# Nanobody mutations against antibiotic biosynthesis monooxygenase

Target, antibiotic biosynthesis monooxygenase from Pseudomonadota: MPTTPTIARIWRGRTRRDIADAYEPYLRAEGIPPLEKTALGVQLLREDRDTETWFTTISYWADMQAMTAFTKGEPTKVHHLDRDAEFLIELPERIEIHRILVDRRGLR

Starting nanobody binder, numbered sequentially along the chain: EVQLVESGGGLVQAGGSLRLFCAASGFTVSDGLIAWLRQAPGKRREWVALILTDGFTVYADSVKDRFTISRDNAKNTVSLQMNSLKPEDTAIYFCARLKRGEPMLWGQGTQVTVSS

Co-folded model of the target and the binder:
């Protein structure tokens, strides 16, 4: 079976907490489908803090070549959604790219 | 000095309508995201509707198809038309501006009370 991911691509963004519930459907509708077409897996995570809400998108890739093909040769560059500049407190400038050392999801 | 001032609140019977206004001074209403939020007694503040600088609008599910947010650049205001009002719409309504790199700007709020 298949392709075991070796690369995690991580985007993080933050909104003010009062409008996080407006941003989440936008991020879900616009940001996730392009990743779902090409990544081995996608997770969207949310953490509510006192005044801010943090969103994290993790996409999983077979290797650096597959992920670089998705990014059209610019693997660390952030591809902002059209309206991110209005929702996000600040625009992230770089994407985190991690080699996956251990992947044992689904335990129990 | 930048300010937002809400107006148009009041008492209305269920099924009725109200129009709220948010007047901006010291900045242009199209310079940032303008949101309407509300807070009912004992509940957390929740967003209701918002309008982005390009005019794109988003509504909370609870008010969709009943409320309409609009922007009037000539008058420098944002309005919230509220139709088919229900008792659960009773709250203090606030407008706010969100602009990246600046603190969130709040109005003082206007009371809306919907009687059954």
């Amino acid at each position: 079976m298949p392709t075991t991911p070796t690369i995690a691509r991580i985007w993080r963004g933050r909104t003010r907490r009062d409008i996080a519930d407006a941003y989440e459907p936008y991020l879900r509708a616009e940001g996730i489908p392009p990743l779902e077409k090409t990544a081995l897996g996608v997770q969207l995570l949310r953490e509510d803090r006192d005044t801010e809400t943090w969103f994290t998108t993790i996409s999983y890739w077979a290797d650096m070549q597959a992920m670089t093909a998705f990014t059209k040769g610019e693997p660390t560059k952030v591809h902002h959604l059209d309206r991110d500049a209005e929702f996000l407190i600040e625009l992230p400038e770089r994407i985190e790219i991690h080699r996956i050392l251990v992947d044992r999801r689904g335990l129990r | 000095e930048v300010q937002l001032v809400e107006s148009g609140g009041g008492l209305v019977q269920a099924g009725g309508s109200l129009r709220l206004f948010c007047a901006a001074s010291g900045f242009t209403v199209s310079d940032g995201l303008i949101a309407w939020l509300r807070q009912a007694p004992g509940k957390r503040r929740e967003w209701v509707a918002l309008i982005l600088t390009d005019g794109f609008t988003v509504y909370a599910d609870s008010v969709k198809d009943r409320f309409t947010i609009s922007r009037d650049n000539a008058k420098n205001t944002v309005s919230l038309q509220m139709n088919s009002l229900k008792p659960e719409d009773t709250a203090i309504y606030f407008c706010a501006r969100l602009k990246r790199g600046e603190p969130m700007l709040w109005g003082q709020g206007t009371q809306v009370t919907v009687s059954s």

All structures and effects on binding described here are computed predictions, not measurements.

## Arginine in place of Leu98

The binder's Leu98, in CDR3, rests against the target's Arg16 and Ile19. In this model, arginine here appears to leave the binder far worse at binding. No reliable pose emerges, plausibly because a long, positive side chain is crowded and repelled beside the target's Arg16. The starting design remains the current lead.

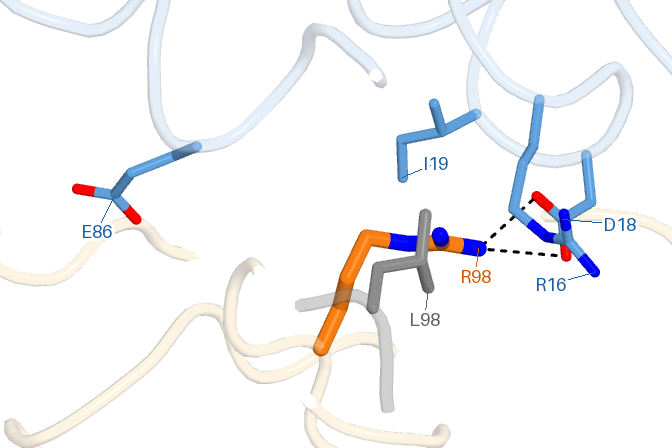
Arginine (orange) in place of Leu98 (gray), with the target's Arg16, Asp18, Ile19 and Glu86 (blue). Each close-up shows one of several predicted models, with close polar atoms joined by dashes; the text goes by what most predictions agree on, which may be fewer bonds.

## Glutamate in place of Asp54

Asp54 in CDR2 forms a salt bridge with the target's Arg83 but also lies near its negatively charged Glu86. Binding-wise, the glutamate candidate is predicted to be severely impaired and is dropped. Its placement is uncertain; the extra methylene may spoil the balance between attraction and repulsion.

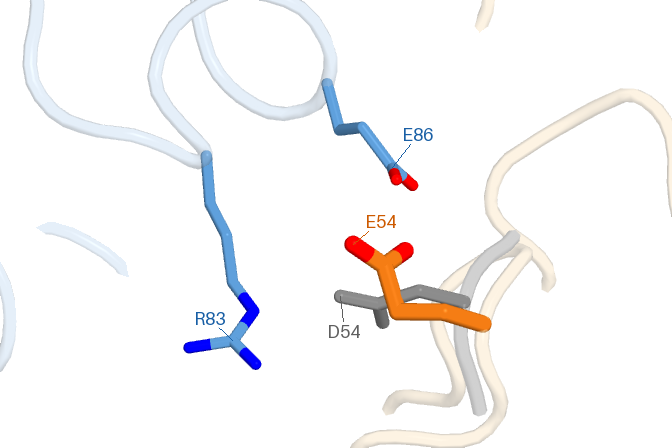
Glutamate in place of Asp54, overlaid on the earlier pose, with target Arg83 and Glu86.

## Tyrosine in place of Leu52

Leu52 in CDR2 nestles against the target's Arg83, Glu86 and Phe87. Judged against the current lead, tyrosine confers greatly diminished predicted binding and is set aside. The model cannot settle on a complex, suggesting that a rigid ring is too bulky for the space leucine fills.

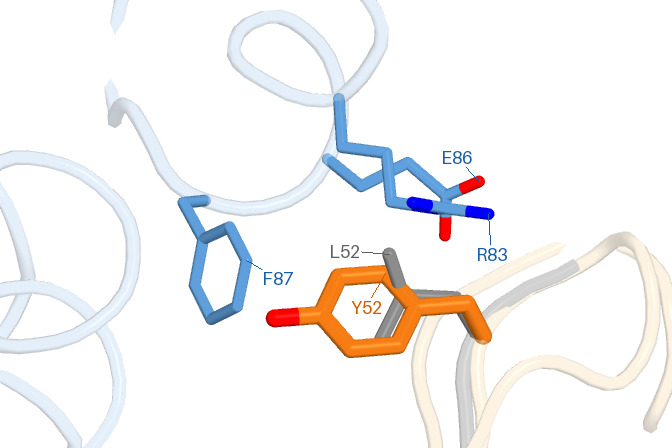
Tyrosine in place of Leu52, overlaid on the earlier pose, with target Arg83, Glu86 and Phe87.

## Glutamate in place of Lys99

Lys99 in CDR3 only grazes the target's Arg16. The model suggests that glutamate leaves affinity much lower than before, so lysine stays. The candidate has no dependable pose, which so faint a contact does not explain.

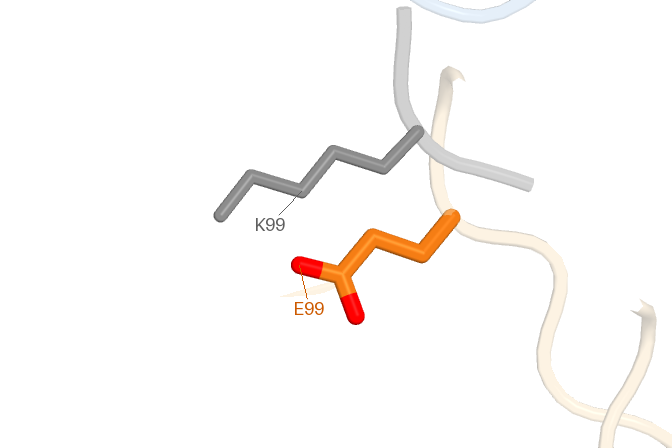
Glutamate in place of Lys99, with no target residue near enough to draw.

## Tryptophan in place of Asp54, histidine in place of Arg100

Asp54 pairs with the target's Arg83. Arg100 in CDR3 hydrogen-bonds to the backbone of target Ala85 and lies against that residue, Ile89, Glu90 and Leu91. The predicted change in binding is a large decrease, and neither mutation is kept. No convincing complex forms. Tryptophan cannot make the salt bridge and histidine lacks arginine's reach, so either could be responsible.

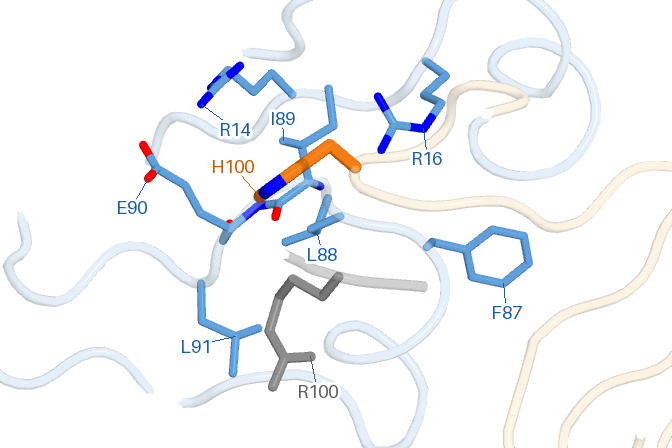
Histidine in place of Arg100, overlaid on the earlier pose, with target Arg14, Arg16 and Phe87 through Leu91.

## Serine in place of Leu98

Leu98 offers the target's Arg16 and Ile19 only nonpolar contact. With serine present, the binder's hold is expected to tighten, and this candidate becomes the current lead. Ser98 hydrogen-bonds to target Arg16, while the binder's Leu50 gains contact with target Ala22. A small polar group probably suits this partly charged surface better than a hydrocarbon does.

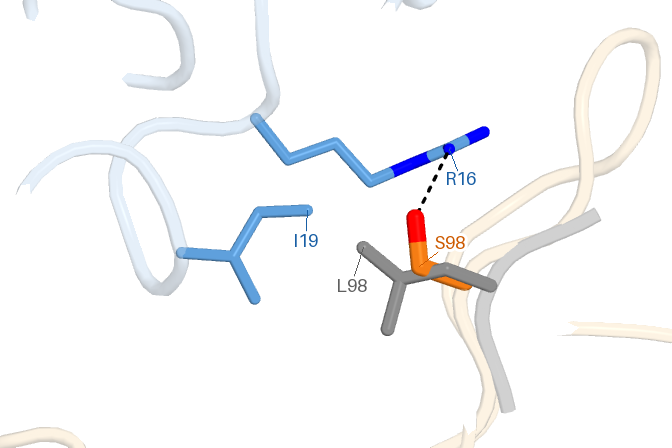
Serine in place of Leu98, with target Arg16 and Ile19.

## Serine in place of Thr53, phenylalanine in place of Met104

Thr53 in CDR2 touches the target's Glu86 and hydrogen-bonds to it through both backbone and side chain. Met104 in CDR3 leans on target Arg16. In this model, the pair appears to leave the binder about as good at binding, and the current lead stands.

Ser53 keeps both hydrogen bonds but loses the packing. Phe104 spreads across target Arg16, Asp18 and Ile19. Elsewhere, the binder's Phe56 reaches target Tyr26, but its Arg45 loses a salt bridge to target Asp18. These gains and losses may cancel.

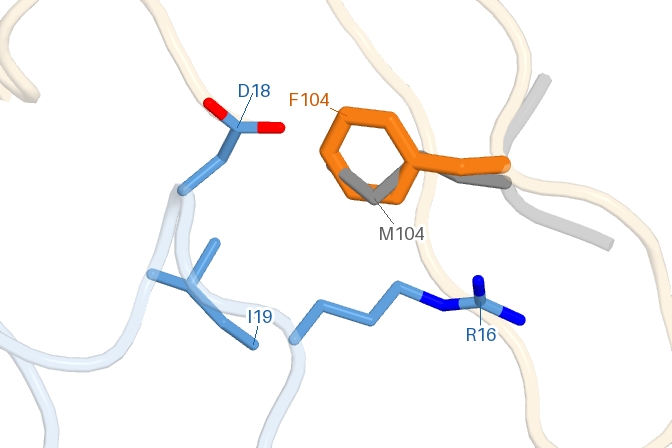
Phenylalanine in place of Met104, with target Arg16, Asp18 and Ile19.

## Tyrosine in place of Leu33, arginine in place of Leu50

Leu33 in CDR1 touches the target's Ile19 and Phe87, and Leu50 in CDR2 touches its Ala22 and Phe87. Predicted binding is badly impaired in this candidate, which is discarded. The model finds no trustworthy pose. Added bulk or a buried charge could disrupt this hydrophobic patch, though the two effects cannot be separated here.

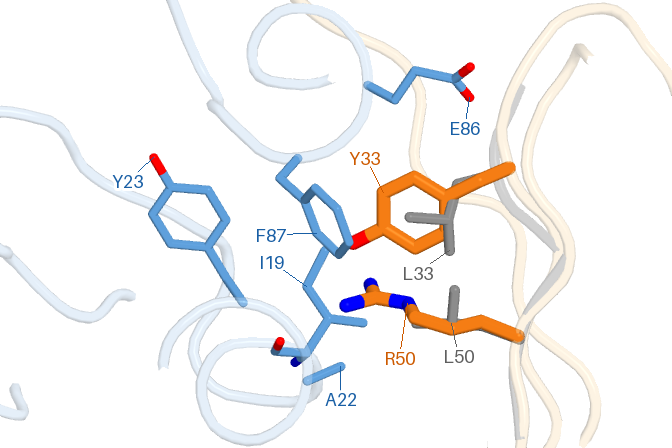
Arginine in place of Leu50 and tyrosine in place of Leu33, overlaid on the earlier pose, with target Ile19, Ala22, Tyr23, Glu86 and Phe87.

## Histidine in place of Leu33, glutamate in place of Lys99

Leu33 sits against the target's Ile19 and Phe87, and in the current lead Lys99 makes a backbone hydrogen bond to target Arg16. Against that lead, the pair confers much weaker predicted binding and is not adopted. The binder's position is unresolved. Glu99 alone was already damaging in the starting design, so this says little about histidine.

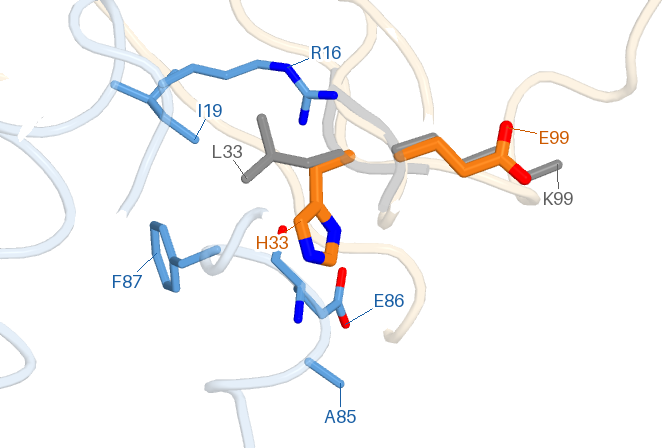
Histidine in place of Leu33 and glutamate in place of Lys99, overlaid on the earlier pose, with target Arg16, Ile19, Ala85, Glu86 and Phe87.

## Proline in place of Ala35

Ala35 in CDR1 has no consistent contact with the target. The model suggests that proline leaves affinity roughly where it was, so alanine stays. Pro35 meets target Ile19, but the binder's Arg100 stops packing against target Ala85 and Leu91, perhaps offsetting the gain.

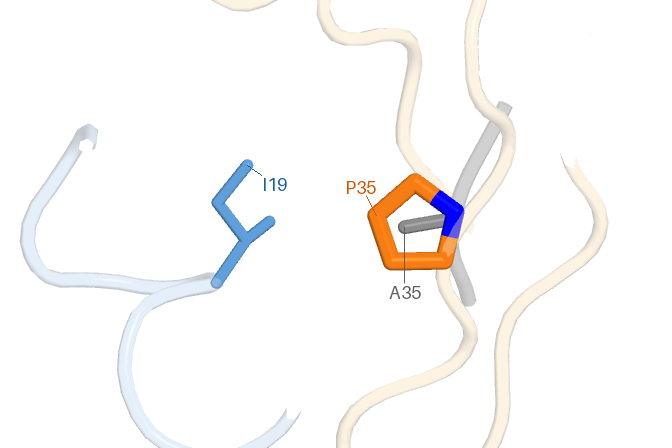
Proline in place of Ala35, with target Ile19.

## Lysine in place of Asp54, leucine in place of Ser98

Asp54 bridges to the target's Arg83, and Ser98 hydrogen-bonds to its Arg16. The computed effect on binding is a steep decrease, and the current lead is unchanged. No credible pose is found. Leucine undoes the earlier gain, but the starting design had a pose with Leu98, so Lys54 likely contributes, perhaps by repelling target Arg83.

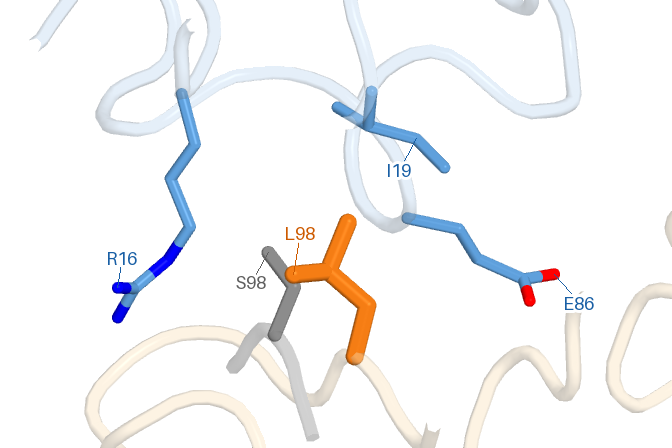
Leucine in place of Ser98, with target Arg16, Ile19 and Glu86.

## Asparagine in place of Ser98, glutamine in place of Glu102

Ser98 and the backbone of Glu102, both in CDR3, hydrogen-bond to the target's Arg16. With both mutations, the binder's grip is predicted to strengthen, making this the current lead.

Asn98 keeps the bond to target Arg16, touches Ile19 and adds a hydrogen bond to the backbone of Glu86. Gln102 retains its backbone bond. An amide linking two stretches of the target is an appealing explanation, but neither mutation is tested alone.

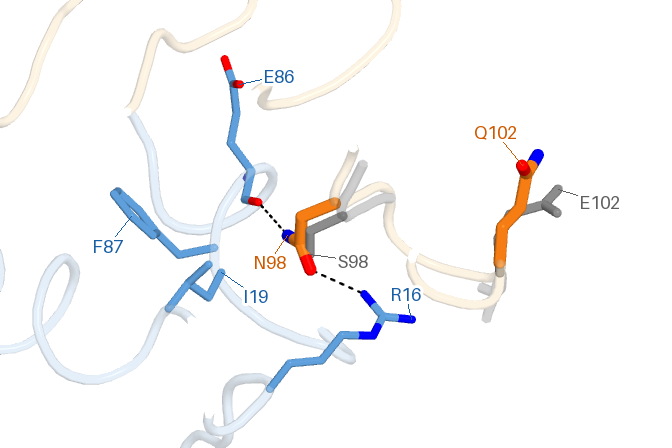
Asparagine in place of Ser98 and glutamine in place of Glu102, with target Arg16, Ile19, Glu86 and Phe87.

## Isoleucine in place of Gly101, tyrosine in place of Pro103

In CDR3, Gly101 just brushes the target's Ile89, and Pro103 its Arg16. In this model, the two mutations appear to make the binder much worse at binding, and both are dropped.

Ile101 packs against target Ile89 and forms a backbone-to-backbone hydrogen bond with it, while Tyr103 remains peripheral. However, the binder's Arg100 loses its bond to the target's Ala85 backbone and its contact with Ile89. Replacing glycine and proline may reshape the loop at Arg100's expense.

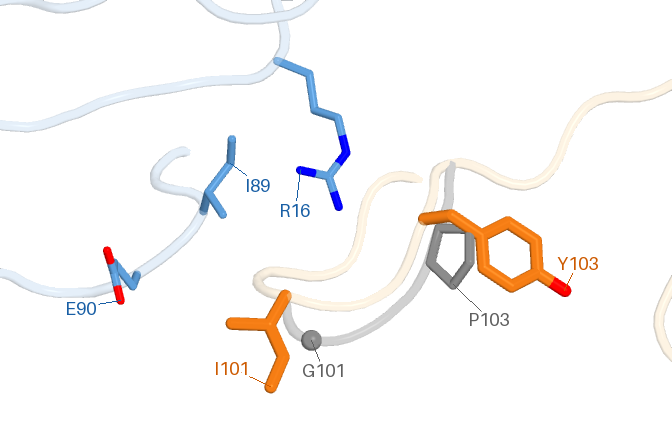
Isoleucine in place of Gly101 and tyrosine in place of Pro103, with target Arg16, Ile89 and Glu90.

## Tyrosine in place of Leu33

In the current lead, Leu33 rests on the target's Phe87. For binding, the tyrosine candidate is modelled as heavily impaired, so leucine stays. Tyrosine alone is enough to leave the pose undefined, suggesting too little room for its ring beside target Phe87.

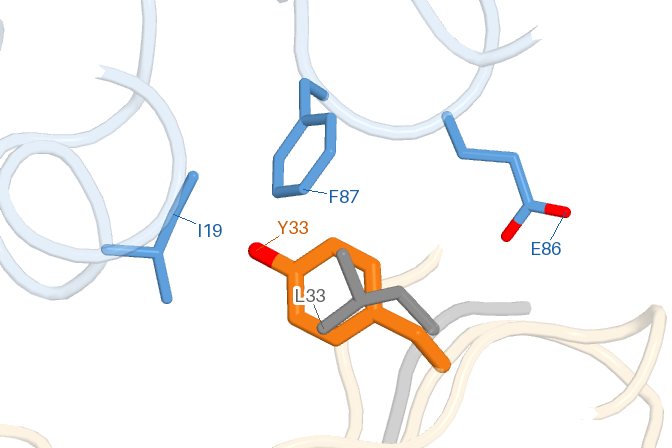
Tyrosine in place of Leu33, with target Ile19, Glu86 and Phe87.

## Glutamate in place of Phe56

Phe56 in CDR2 lies against the target's Arg83. Compared with the current lead, glutamate confers improved predicted binding, and this candidate takes over. Glu56 forms a salt bridge with target Arg83. That charge pairing apparently outweighs losing the binder's Asn98 hydrogen bond to target Arg16 and its Arg100 packing against target Ala85.

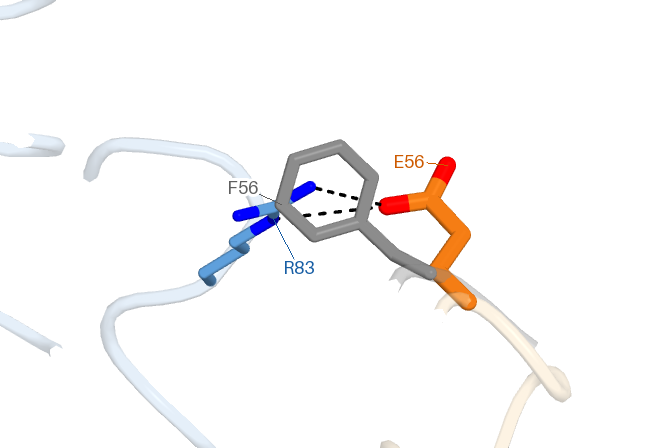
Glutamate in place of Phe56, with target Arg83.

## Leucine in place of Asn98

Asn98 now touches the target's Ile19 and hydrogen-bonds to the backbone of its Glu86. The model suggests that leucine leaves affinity far lower, so asparagine is retained. Leu98 still contacts target Ile19, and the binder's Arg100 regains its packing against target Ala85. Leucine is close to asparagine in size but its side chain cannot hydrogen-bond, which points to polarity as what matters.

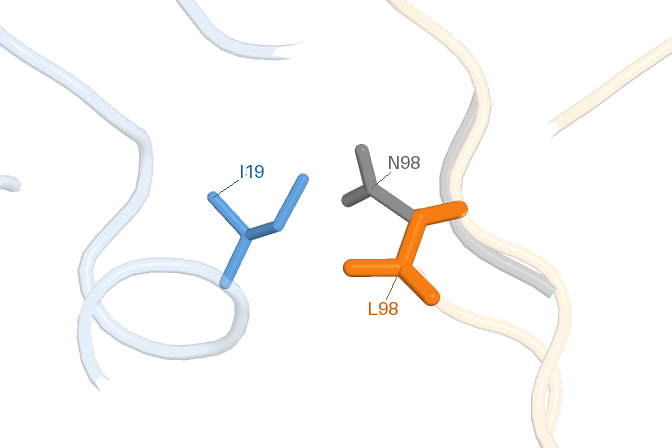
Leucine in place of Asn98, with the earlier binder overlaid on the new pose, beside target Ile19.

## What this target wants from a binder

The best design carries Glu56, Asn98 and Gln102. Its predicted binding is far better than the starting design's, though the modelled interface is only moderately certain.

Final nanobody: EVQLVESGGGLVQAGGSLRLFCAASGFTVSDGLIAWLRQAPGKRREWVALILTDGETVYADSVKDRFTISRDNAKNTVSLQMNSLKPEDTAIYFCARNKRGQPMLWGQGTQVTVSS

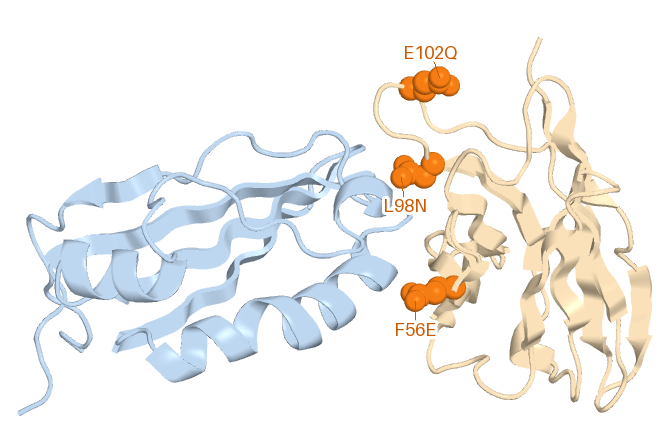
The final complex, with the target pale blue, the binder pale orange and the mutated side chains as orange spheres.

The predictions favor a small, neutral hydrogen-bonding side chain at binder position 98, rather than leucine or arginine. They also favor glutamate at 56 to pair with the target's Arg83. The binder's Asp54 no longer makes that bridge in the final design, but every earlier candidate replacing it fares poorly.

Around the target's Phe87, the predictions favor keeping leucines at binder positions 33, 50 and 52 and avoiding tyrosine at 33 or 52. The binder's Thr53 hydrogen-bonds to target Glu86, its Arg100 reaches the target's Ala85 backbone and Ile89 through Leu91, and its Gln102 backbone holds target Arg16. The framework, never mutated here, meets target Asp18 through Leu37, Arg45 and Trp106, and target Asp21 and Ala22 through Trp47.

The modelling argues against glutamate at binder position 99 and against swapping Gly101 and Pro103 together for bulky residues. Extra packing at 35 or 104 brings no predicted gain in these candidates, where it comes with contacts lost elsewhere.